Researcher: The target is a pyocin activator PrtN family protein from Pseudomonadaceae.

Target sequence: MNTLFLLMAQYHGQTIVSLSRVCADYFTHLTPANLRTKVSSGEIDLLIVSMELNEKTARGVHLSDLADYIDRQLSPAI

Starting antibody Fv, numbered sequentially along each chain: VH: QVQLQQSGAELMNPGASVKISCKSTGYSINDHRLEWVKQRPGHGLEWMGEIFARYDYTNHNEKFKGKAIFTADASSNTAYMELSSLTSEDSAVYYCARYNRRIQVLFGYWGQGTLVTVSA VL: DVLMTQTPLSLPVSLGDQASISCRSSQTLDDDGVPIRLEWYLQKPGQSPKLLIYKLSNRASGVPDRVSGSGSGTDFTLKISRVEAEDLGVYYCFQAHNYSFTFGGGTKLEIK

Here is the predicted structure of the unmutated complex.
Amino acid sequence: MNTLFLLMAQYHGQTIVSLSRVCADYFTHLTPANLRTKVSSGEIDLLIVSMELNEKTARGVHLSDLADYIDRQLSPAI
Amino acid sequence: QVQLQQSGAELMNPGASVKISCKSTGYSINDHRLEWVKQRPGHGLEWMGEIFARYDYTNHNEKFKGKAIFTADASSNTAYMELSSLTSEDSAVYYCARYNRRIQVLFGYWGQGTLVTVSA
Amino acid sequence: DVLMTQTPLSLPVSLGDQASISCRSSQTLDDDGVPIRLEWYLQKPGQSPKLLIYKLSNRASGVPDRVSGSGSGTDFTLKISRVEAEDLGVYYCFQAHNYSFTFGGGTKLEIK
């Protein structure tokens, strides 16, 4: 199963998705501010990058990084 | 220990193609993004693009779309970059580099570089 | 694309001097609760580049305390408080703030 392809289907073919939307979908116990803090501290190892949304700058997560994060959470080390 | 071992120097004619290998040891190439970097004398370093083999994902610096193709062979734990339609502007040292997830750095581990020389 | 402009192109120094290298971005890399993805690399002759500083001011493993990074907005600085022979080479800044990622043009630190 290719988690990136599933995420791209969920997000309509986009490869970078806004931080607030990722937070709402995959970090339902956090606010976007809490997510930013946990990323800054390294507790959540996601790469947050600048993105353009409707001609405005926003913060986003590349779906390949999110896919990797999800798969590492679901695949315990043996 | 993580190591990236690149193929040897290449002397090429204009218009030809060349394929550079980057063999990884100490980890699986399916588990980390791999970056490609060009260094032309007097022009510094340029990010060319990346491959995440597990996801069949590649991303290019727009400048190198159509010039470079990134592939990987998980069975040999080796990534490749192919350069096409070579010109003298392609004469450079090319590096592969691996993402360091812990500190979120694209170029956490570097290959030794591969010199490509395109004759005039 | 974010352009990264380094100055000076060449920085001749005596051993023991302080060295300061500037990197300027064409747009702000300011943090709104996200670490600034600015890095510094050193490349010695015949070697691959090596990471010195990541996320603006964090030293990579094995990098001595005399090497430091700082800055904000569009202006970033690498400082070496007492230059040693092992510090000689070409320094590059790098931004991972947005795609496509870009390097500065390089600054050669050399003994006069």

Modeller: All structures and outcomes here are model predictions, untested by experiment.

Researcher: The first candidate combines VH p.Tyr55Ser and p.Arg101Lys with VL p.Gly33Asn and p.Tyr99Gln. In VH, Tyr55 of CDR-H2 lies against target Leu4, Ala67 and Asp68 and hydrogen-bonds to Asp71, while Arg101 pairs with target Asp68. In VL, Gly33 grazes target Arg36 and Ser40, and Tyr99 rests on target Val49 and His62. What happens?

Modeller: Predicted binding is greatly reduced, with no reliable placement on the target. Losing both aromatic rings may matter, but the replacements cannot be judged separately. The starting design remains the template, our best so far.

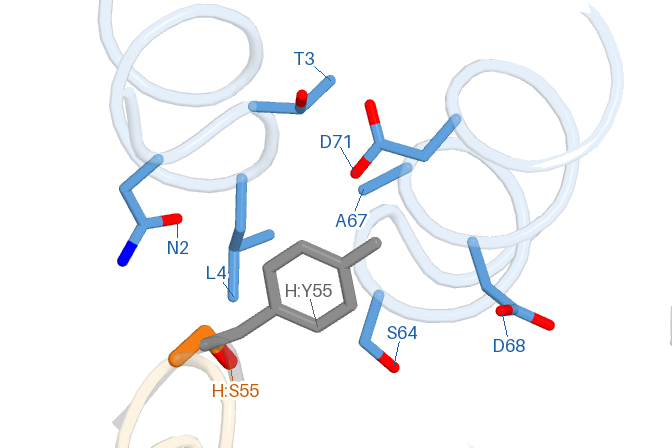
VH p.Tyr55Ser laid onto the template's pose, with the old side chain gray, the new one orange, and target residues including Leu4, Asp68 and Asp71 blue. In every panel, a dashed line is a polar contact in that particular model; the description keeps to bonds found in a majority of the models.

Researcher: And VH p.Tyr55Ser alone? That tyrosine also hydrogen-bonds to the backbone of target Ala67 and Asp68.

Modeller: Again predicted binding is greatly reduced, and the complex is uncertain. Serine keeps a hydroxyl but probably cannot reach the same partners or cover the helix as the ring does.

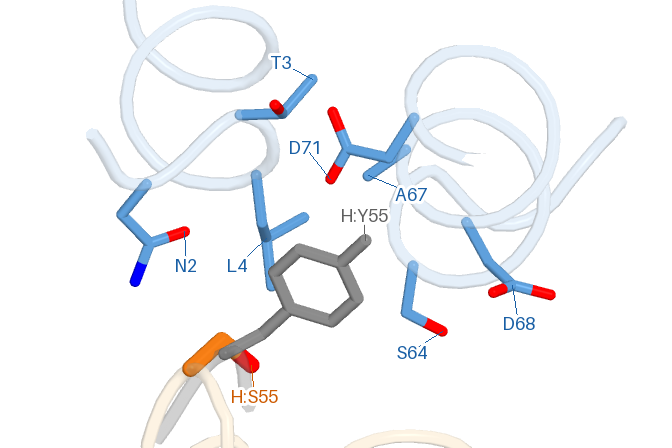
VH p.Tyr55Ser laid onto the template's pose near target Leu4, Ala67, Asp68 and Asp71.

Researcher: What about VH p.Phe52Leu, p.Tyr57Ser and p.Tyr99Ser with VL p.Gly33Ser? In VH, Phe52 leans on target Asp68, Tyr57 covers target Leu4, His62 and Ser64 and hydrogen-bonds to that histidine, and Tyr99 brushes target Leu47. VL Gly33 has only its faint contacts.

Modeller: This brings a large reduction in predicted binding, and no dependable pose. Stripping out so much aromatic surface is a plausible cause, though no single replacement can be blamed.

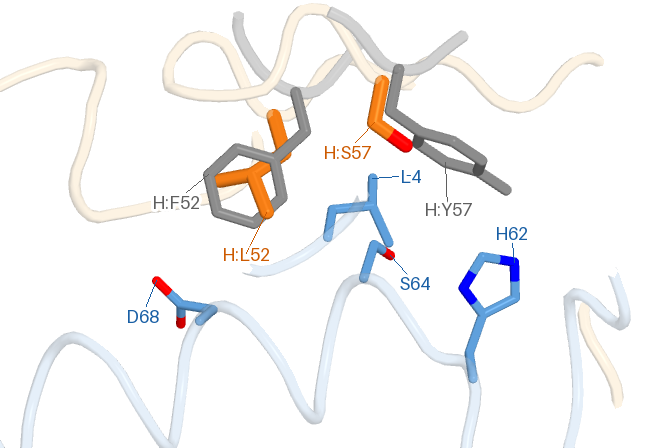
VH p.Tyr57Ser and p.Phe52Leu with target Leu4, His62, Ser64 and Asp68.

Researcher: Within CDR-L1, take VL p.Asp32Thr, p.Gly33Ala, p.Val34Ile and p.Arg37Ser. Asp32 forms a salt bridge with target Arg59, Gly33 skims target Arg36, Val34 touches both arginines, and Arg37 lies on target Leu47.

Modeller: Predicted binding is reduced. VL Ala33 meets target Arg36 and VL Ile34 meets target Ile48 and Arg59, but VL Thr32 and Ser37 make no lasting contact. VL His97 also loses its backbone hydrogen bond to target Ser50. The lost interactions seem to outweigh the added packing.

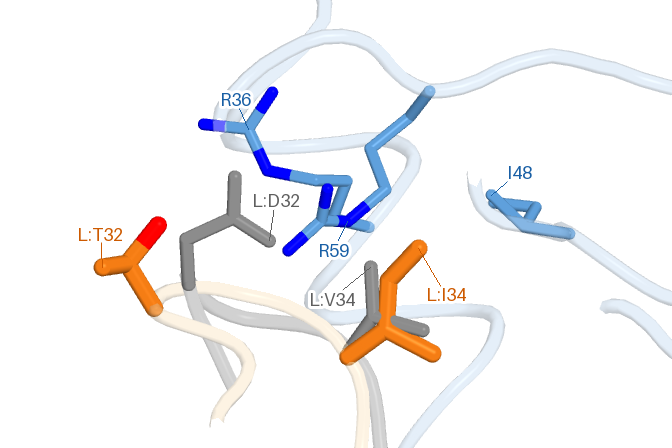
VL p.Val34Ile and p.Asp32Thr with target Arg36, Ile48 and Arg59.

Researcher: How does VH p.Phe52Asn fare, exchanging the ring against target Asp68 for a small amide?

Modeller: It reduces predicted binding. The asparagine only grazes target Ser64 and Asp68, and nearby VH Tyr55 loses its hold on target Asn2 and Asp68. The ring may have helped seat the whole loop.

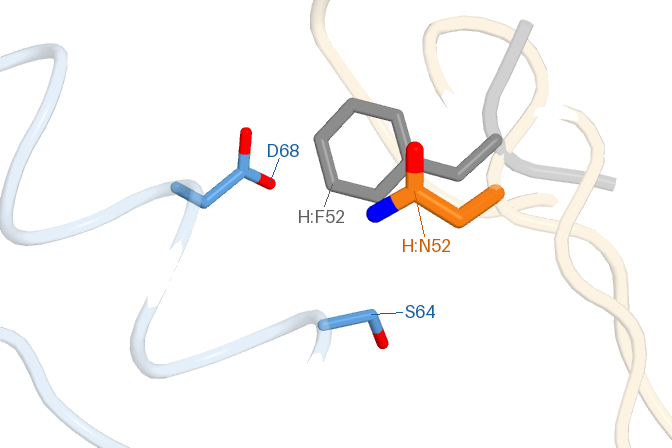
VH p.Phe52Asn beside target Ser64 and Asp68.

Researcher: In CDR-H1, VH Arg33 makes a salt bridge with target Asp65. What does VH p.Arg33Ser do?

Modeller: Predicted binding is sharply reduced, and the Fv has no convincing position. Serine is short and neutral, so this suggests that the charge pair anchors the interface.

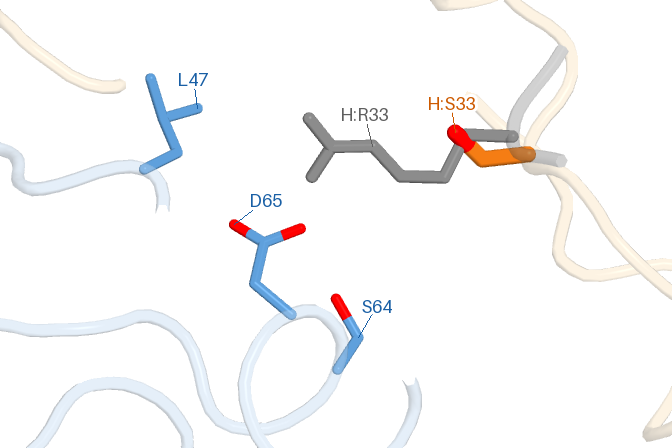
VH p.Arg33Ser laid onto the template's pose near target Leu47, Ser64 and Asp65.

Researcher: Consider VH p.Arg33Ile and p.Arg101Leu with VL p.Asp32Lys and p.Asn98Thr. The old residues pair with target Asp65, Asp68 and Arg59 and touch target Ser50, respectively.

Modeller: The reduction in predicted binding is large, with no trustworthy pose. Hydrocarbon side chains cannot replace the salt bridges, and the lysine could repel target Arg59, although these effects are not separated here.

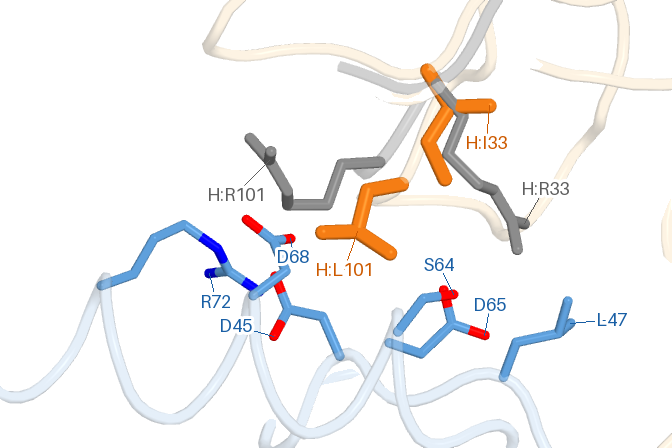
VH p.Arg101Leu and p.Arg33Ile laid onto the template's pose near target Asp45, Asp65, Asp68 and Arg72.

Researcher: What about VL p.Gly33Ser by itself, where the glycine just skirts target Arg36 and Ser40?

Modeller: Predicted binding is essentially unchanged. The serine only brushes target Arg36, so this spot apparently tolerates a small side chain without rewarding it. The template keeps glycine.

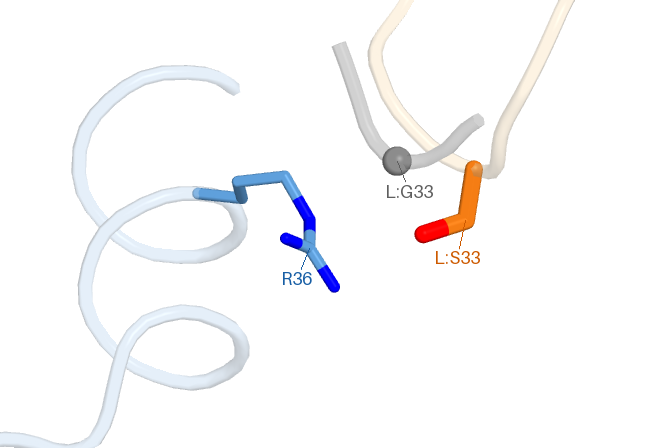
VL p.Gly33Ser beside target Arg36.

Researcher: VH Gln104, in CDR-H3, hydrogen-bonds to the backbone of target Leu46. And with VH p.Gln104Arg?

Modeller: That leaves predicted binding about unchanged. The arginine bonds to the backbone of target Val39 and lies along target Leu47, but VL Asp32 loses its salt bridge to target Arg59. Gains and losses may cancel, and glutamine stays.

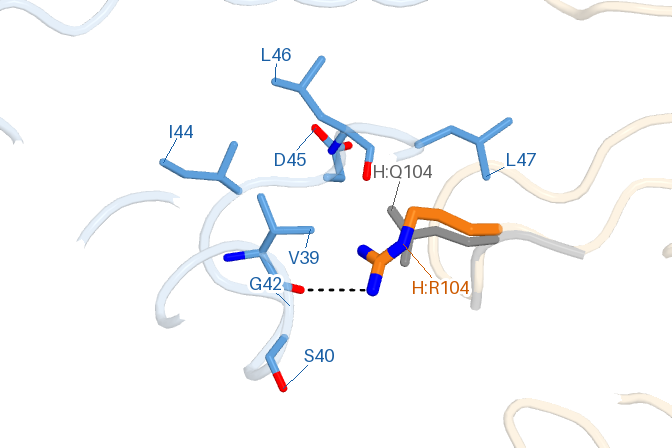
VH p.Gln104Arg with target Val39, Asp45, Leu46 and Leu47.

Researcher: Suppose the ring on target Asp68 gives way to a hydroxyl, with VH p.Phe52Ser.

Modeller: Predicted binding is reduced. The serine has no stable partner. VH Arg101 gains a salt bridge to target Asp45, but VH Tyr55 loses its bond to target Asn2 and VL Asp32 its pairing with target Arg59. Like asparagine, serine seems too short to fill this site.

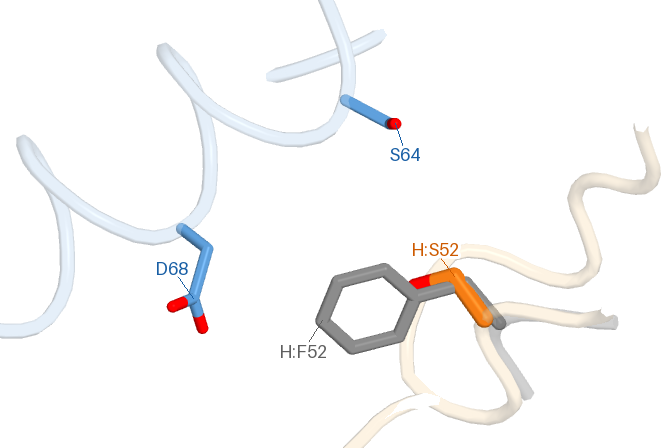
VH p.Phe52Ser near target Ser64 and Asp68.

Researcher: VL Asp30, in CDR-L1, has no consistent contact with the target. What comes of VL p.Asp30Leu?

Modeller: Predicted binding is improved. The leucine settles against target Thr57 and Arg59, and its backbone hydrogen-bonds to that arginine. An arginine's stem is hydrocarbon, so leucine can plausibly nestle there while VL Asp32 supplies the opposite charge. This candidate becomes the template.

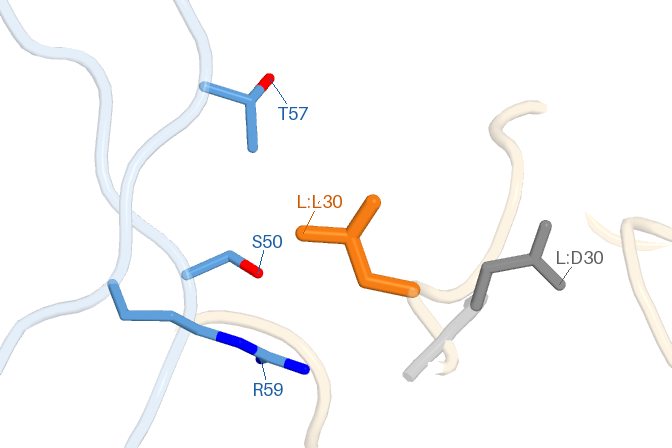
VL p.Asp30Leu with target Ser50, Thr57 and Arg59.

Researcher: In CDR-L3, VL His97 hydrogen-bonds to target Ser50, both backbone to backbone and through a side chain. What about VL p.His97Tyr?

Modeller: There is no real change in predicted binding. Tyrosine keeps the backbone bond and rests on target Ser50 and Arg59, but the other hydrogen bond goes, perhaps an even trade. The template retains histidine.

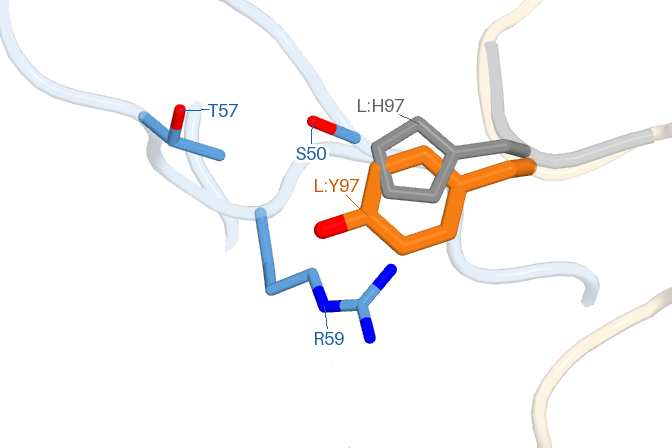
VL p.His97Tyr with target Ser50, Thr57 and Arg59.

Researcher: And VH p.Phe52Arg, putting a positive charge where the ring meets target Asp68?

Modeller: It improves predicted binding. The arginine forms a salt bridge with target Asp65 and hydrogen-bonds to both the side chain and backbone of target Ser64. VH Tyr57 also reaches target Met8, and VL Tyr99 bonds to target Asp65. Arginine probably supplies the reach that asparagine and serine lack, plus a charge suited to this acidic helix. It joins VL Leu30 in the template.

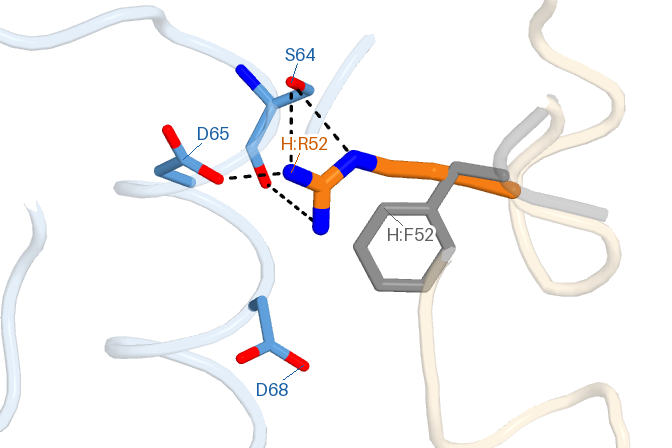
VH p.Phe52Arg with target Ser64, Asp65 and Asp68.

Researcher: Now take VH p.Arg33His and p.Arg101Tyr with VL p.Gly33Gln and p.Tyr99Met. The arginines pair with target Asp65 and Asp68, and the glycine grazes target Arg36. VL Tyr99 covers target Ile16, Val49 and His62 and bonds to Asp65.

Modeller: Predicted binding is greatly reduced, and the arrangement cannot be trusted. Histidine is mostly neutral and tyrosine uncharged, so lost salt bridges are a likely contributor. The VL replacements may add to the cost.

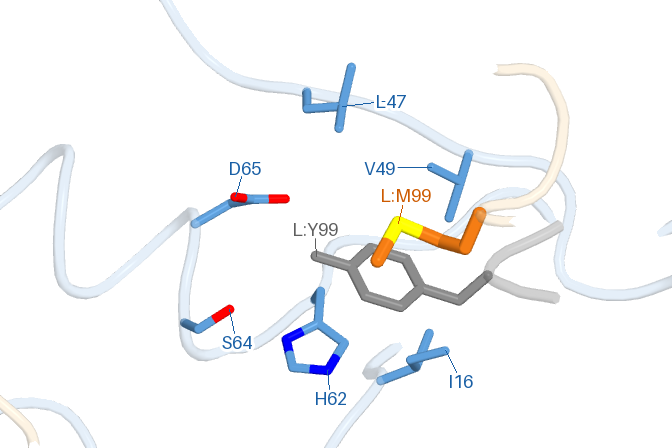
VL p.Tyr99Met with target Ile16, Val49, His62 and Asp65.

Researcher: What of VH p.Arg101Leu and p.Gln104Phe with VL p.Val34Tyr and p.Arg37Phe? Besides its salt bridge, VH Arg101 touches target Asp45 and Arg72, and VH Gln104 bonds to target Leu46. VL Val34 sits among target Arg36, Ile48 and Arg59, and VL Arg37 on target Leu47.

Modeller: Here predicted binding is heavily reduced, with no credible pose. The polar bonds from both VH side chains are no longer possible, and the new rings may crowd the interface, but their shares are unknown.

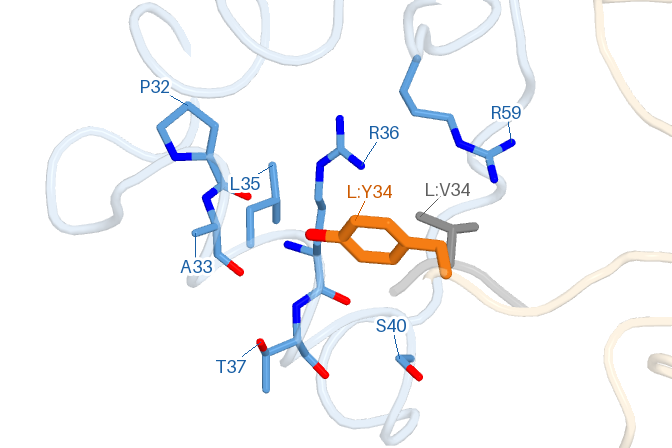
VL p.Val34Tyr laid onto the template's pose near target Arg36, Ser40 and Arg59.

Researcher: How about VH p.His32Thr with VL p.His97Tyr, p.Asn98Ser and p.Ser100Pro? VL His97 bonds to target Ser50, and VL Asn98 brushes target Val49 and Ser50. Neither VH His32 nor VL Ser100 holds a contact.

Modeller: Predicted binding is improved, and all these replacements enter the template. VL Tyr97 keeps the backbone bond to target Ser50, VL Ser98 merely grazes it, and VH Thr32 and VL Pro100 stay off the target. Elsewhere, VH Arg52 gains a salt bridge to target Asp68 and VH Tyr99 engages target Asp45 and Leu47, while the backbone bonds to target Ser64 and Leu46 disappear. The replaced residues' own contacts do not explain the gain. Proline might stiffen CDR-L3, but no candidate isolates that.

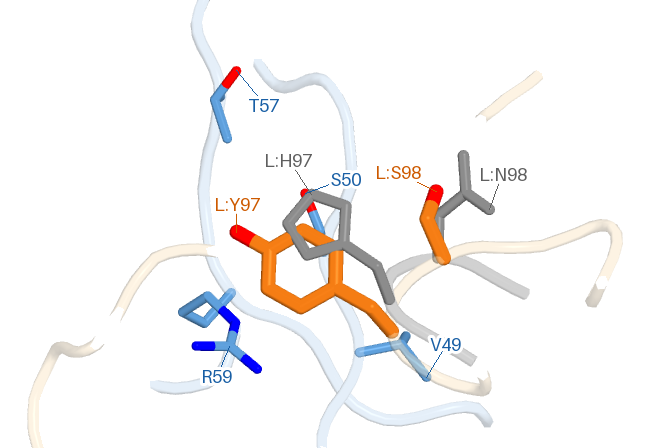
VL p.His97Tyr and p.Asn98Ser with target Val49, Ser50, Thr57 and Arg59.

Researcher: Which design is best overall?

Modeller: That last candidate, with predicted binding greatly improved over the start and a confidently modelled interface. It carries VH p.His32Thr and p.Phe52Arg, and VL p.Asp30Leu, p.His97Tyr, p.Asn98Ser and p.Ser100Pro.

Final sequences: VH: QVQLQQSGAELMNPGASVKISCKSTGYSINDTRLEWVKQRPGHGLEWMGEIRARYDYTNHNEKFKGKAIFTADASSNTAYMELSSLTSEDSAVYYCARYNRRIQVLFGYWGQGTLVTVSA VL: DVLMTQTPLSLPVSLGDQASISCRSSQTLLDDGVPIRLEWYLQKPGQSPKLLIYKLSNRASGVPDRVSGSGSGTDFTLKISRVEAEDLGVYYCFQAYSYPFTFGGGTKLEIK

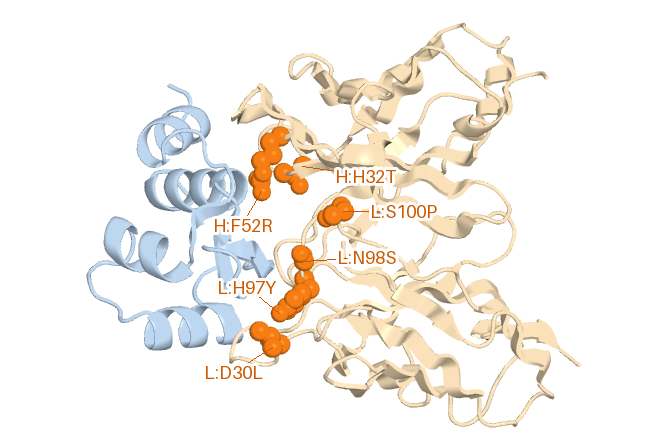
The final complex, with the target pale blue, the Fv pale orange and side chains that differ from the start as orange spheres.

Researcher: So what does this target want from a binder?

Modeller: The predictions favor long, positive side chains facing target Asp65, Asp68 and Asp45, supplied by VH Arg33, Arg52 and Arg101. They also favor tyrosines that both pack and hydrogen-bond: VH Tyr55 against target Leu4, Ala67 and Asp71, and VH Tyr57 by target Leu4 and His62. The evidence is clearest for VH Arg33, Arg52 and Tyr55, each examined through single replacements.

In VL, the favored design sets Asp32 and the compact Val34 against target Arg59, the backbone of residue 97 against target Ser50, and Tyr99 over target Ile16 and Val49. Leucine is preferred to aspartate at VL position 30, though its contacts are not evident in the final model.

The predictions argue against serine at VH positions 33 and 55, short polar side chains at VH position 52, and sets of replacements that give up salt bridges for hydrophobic bulk.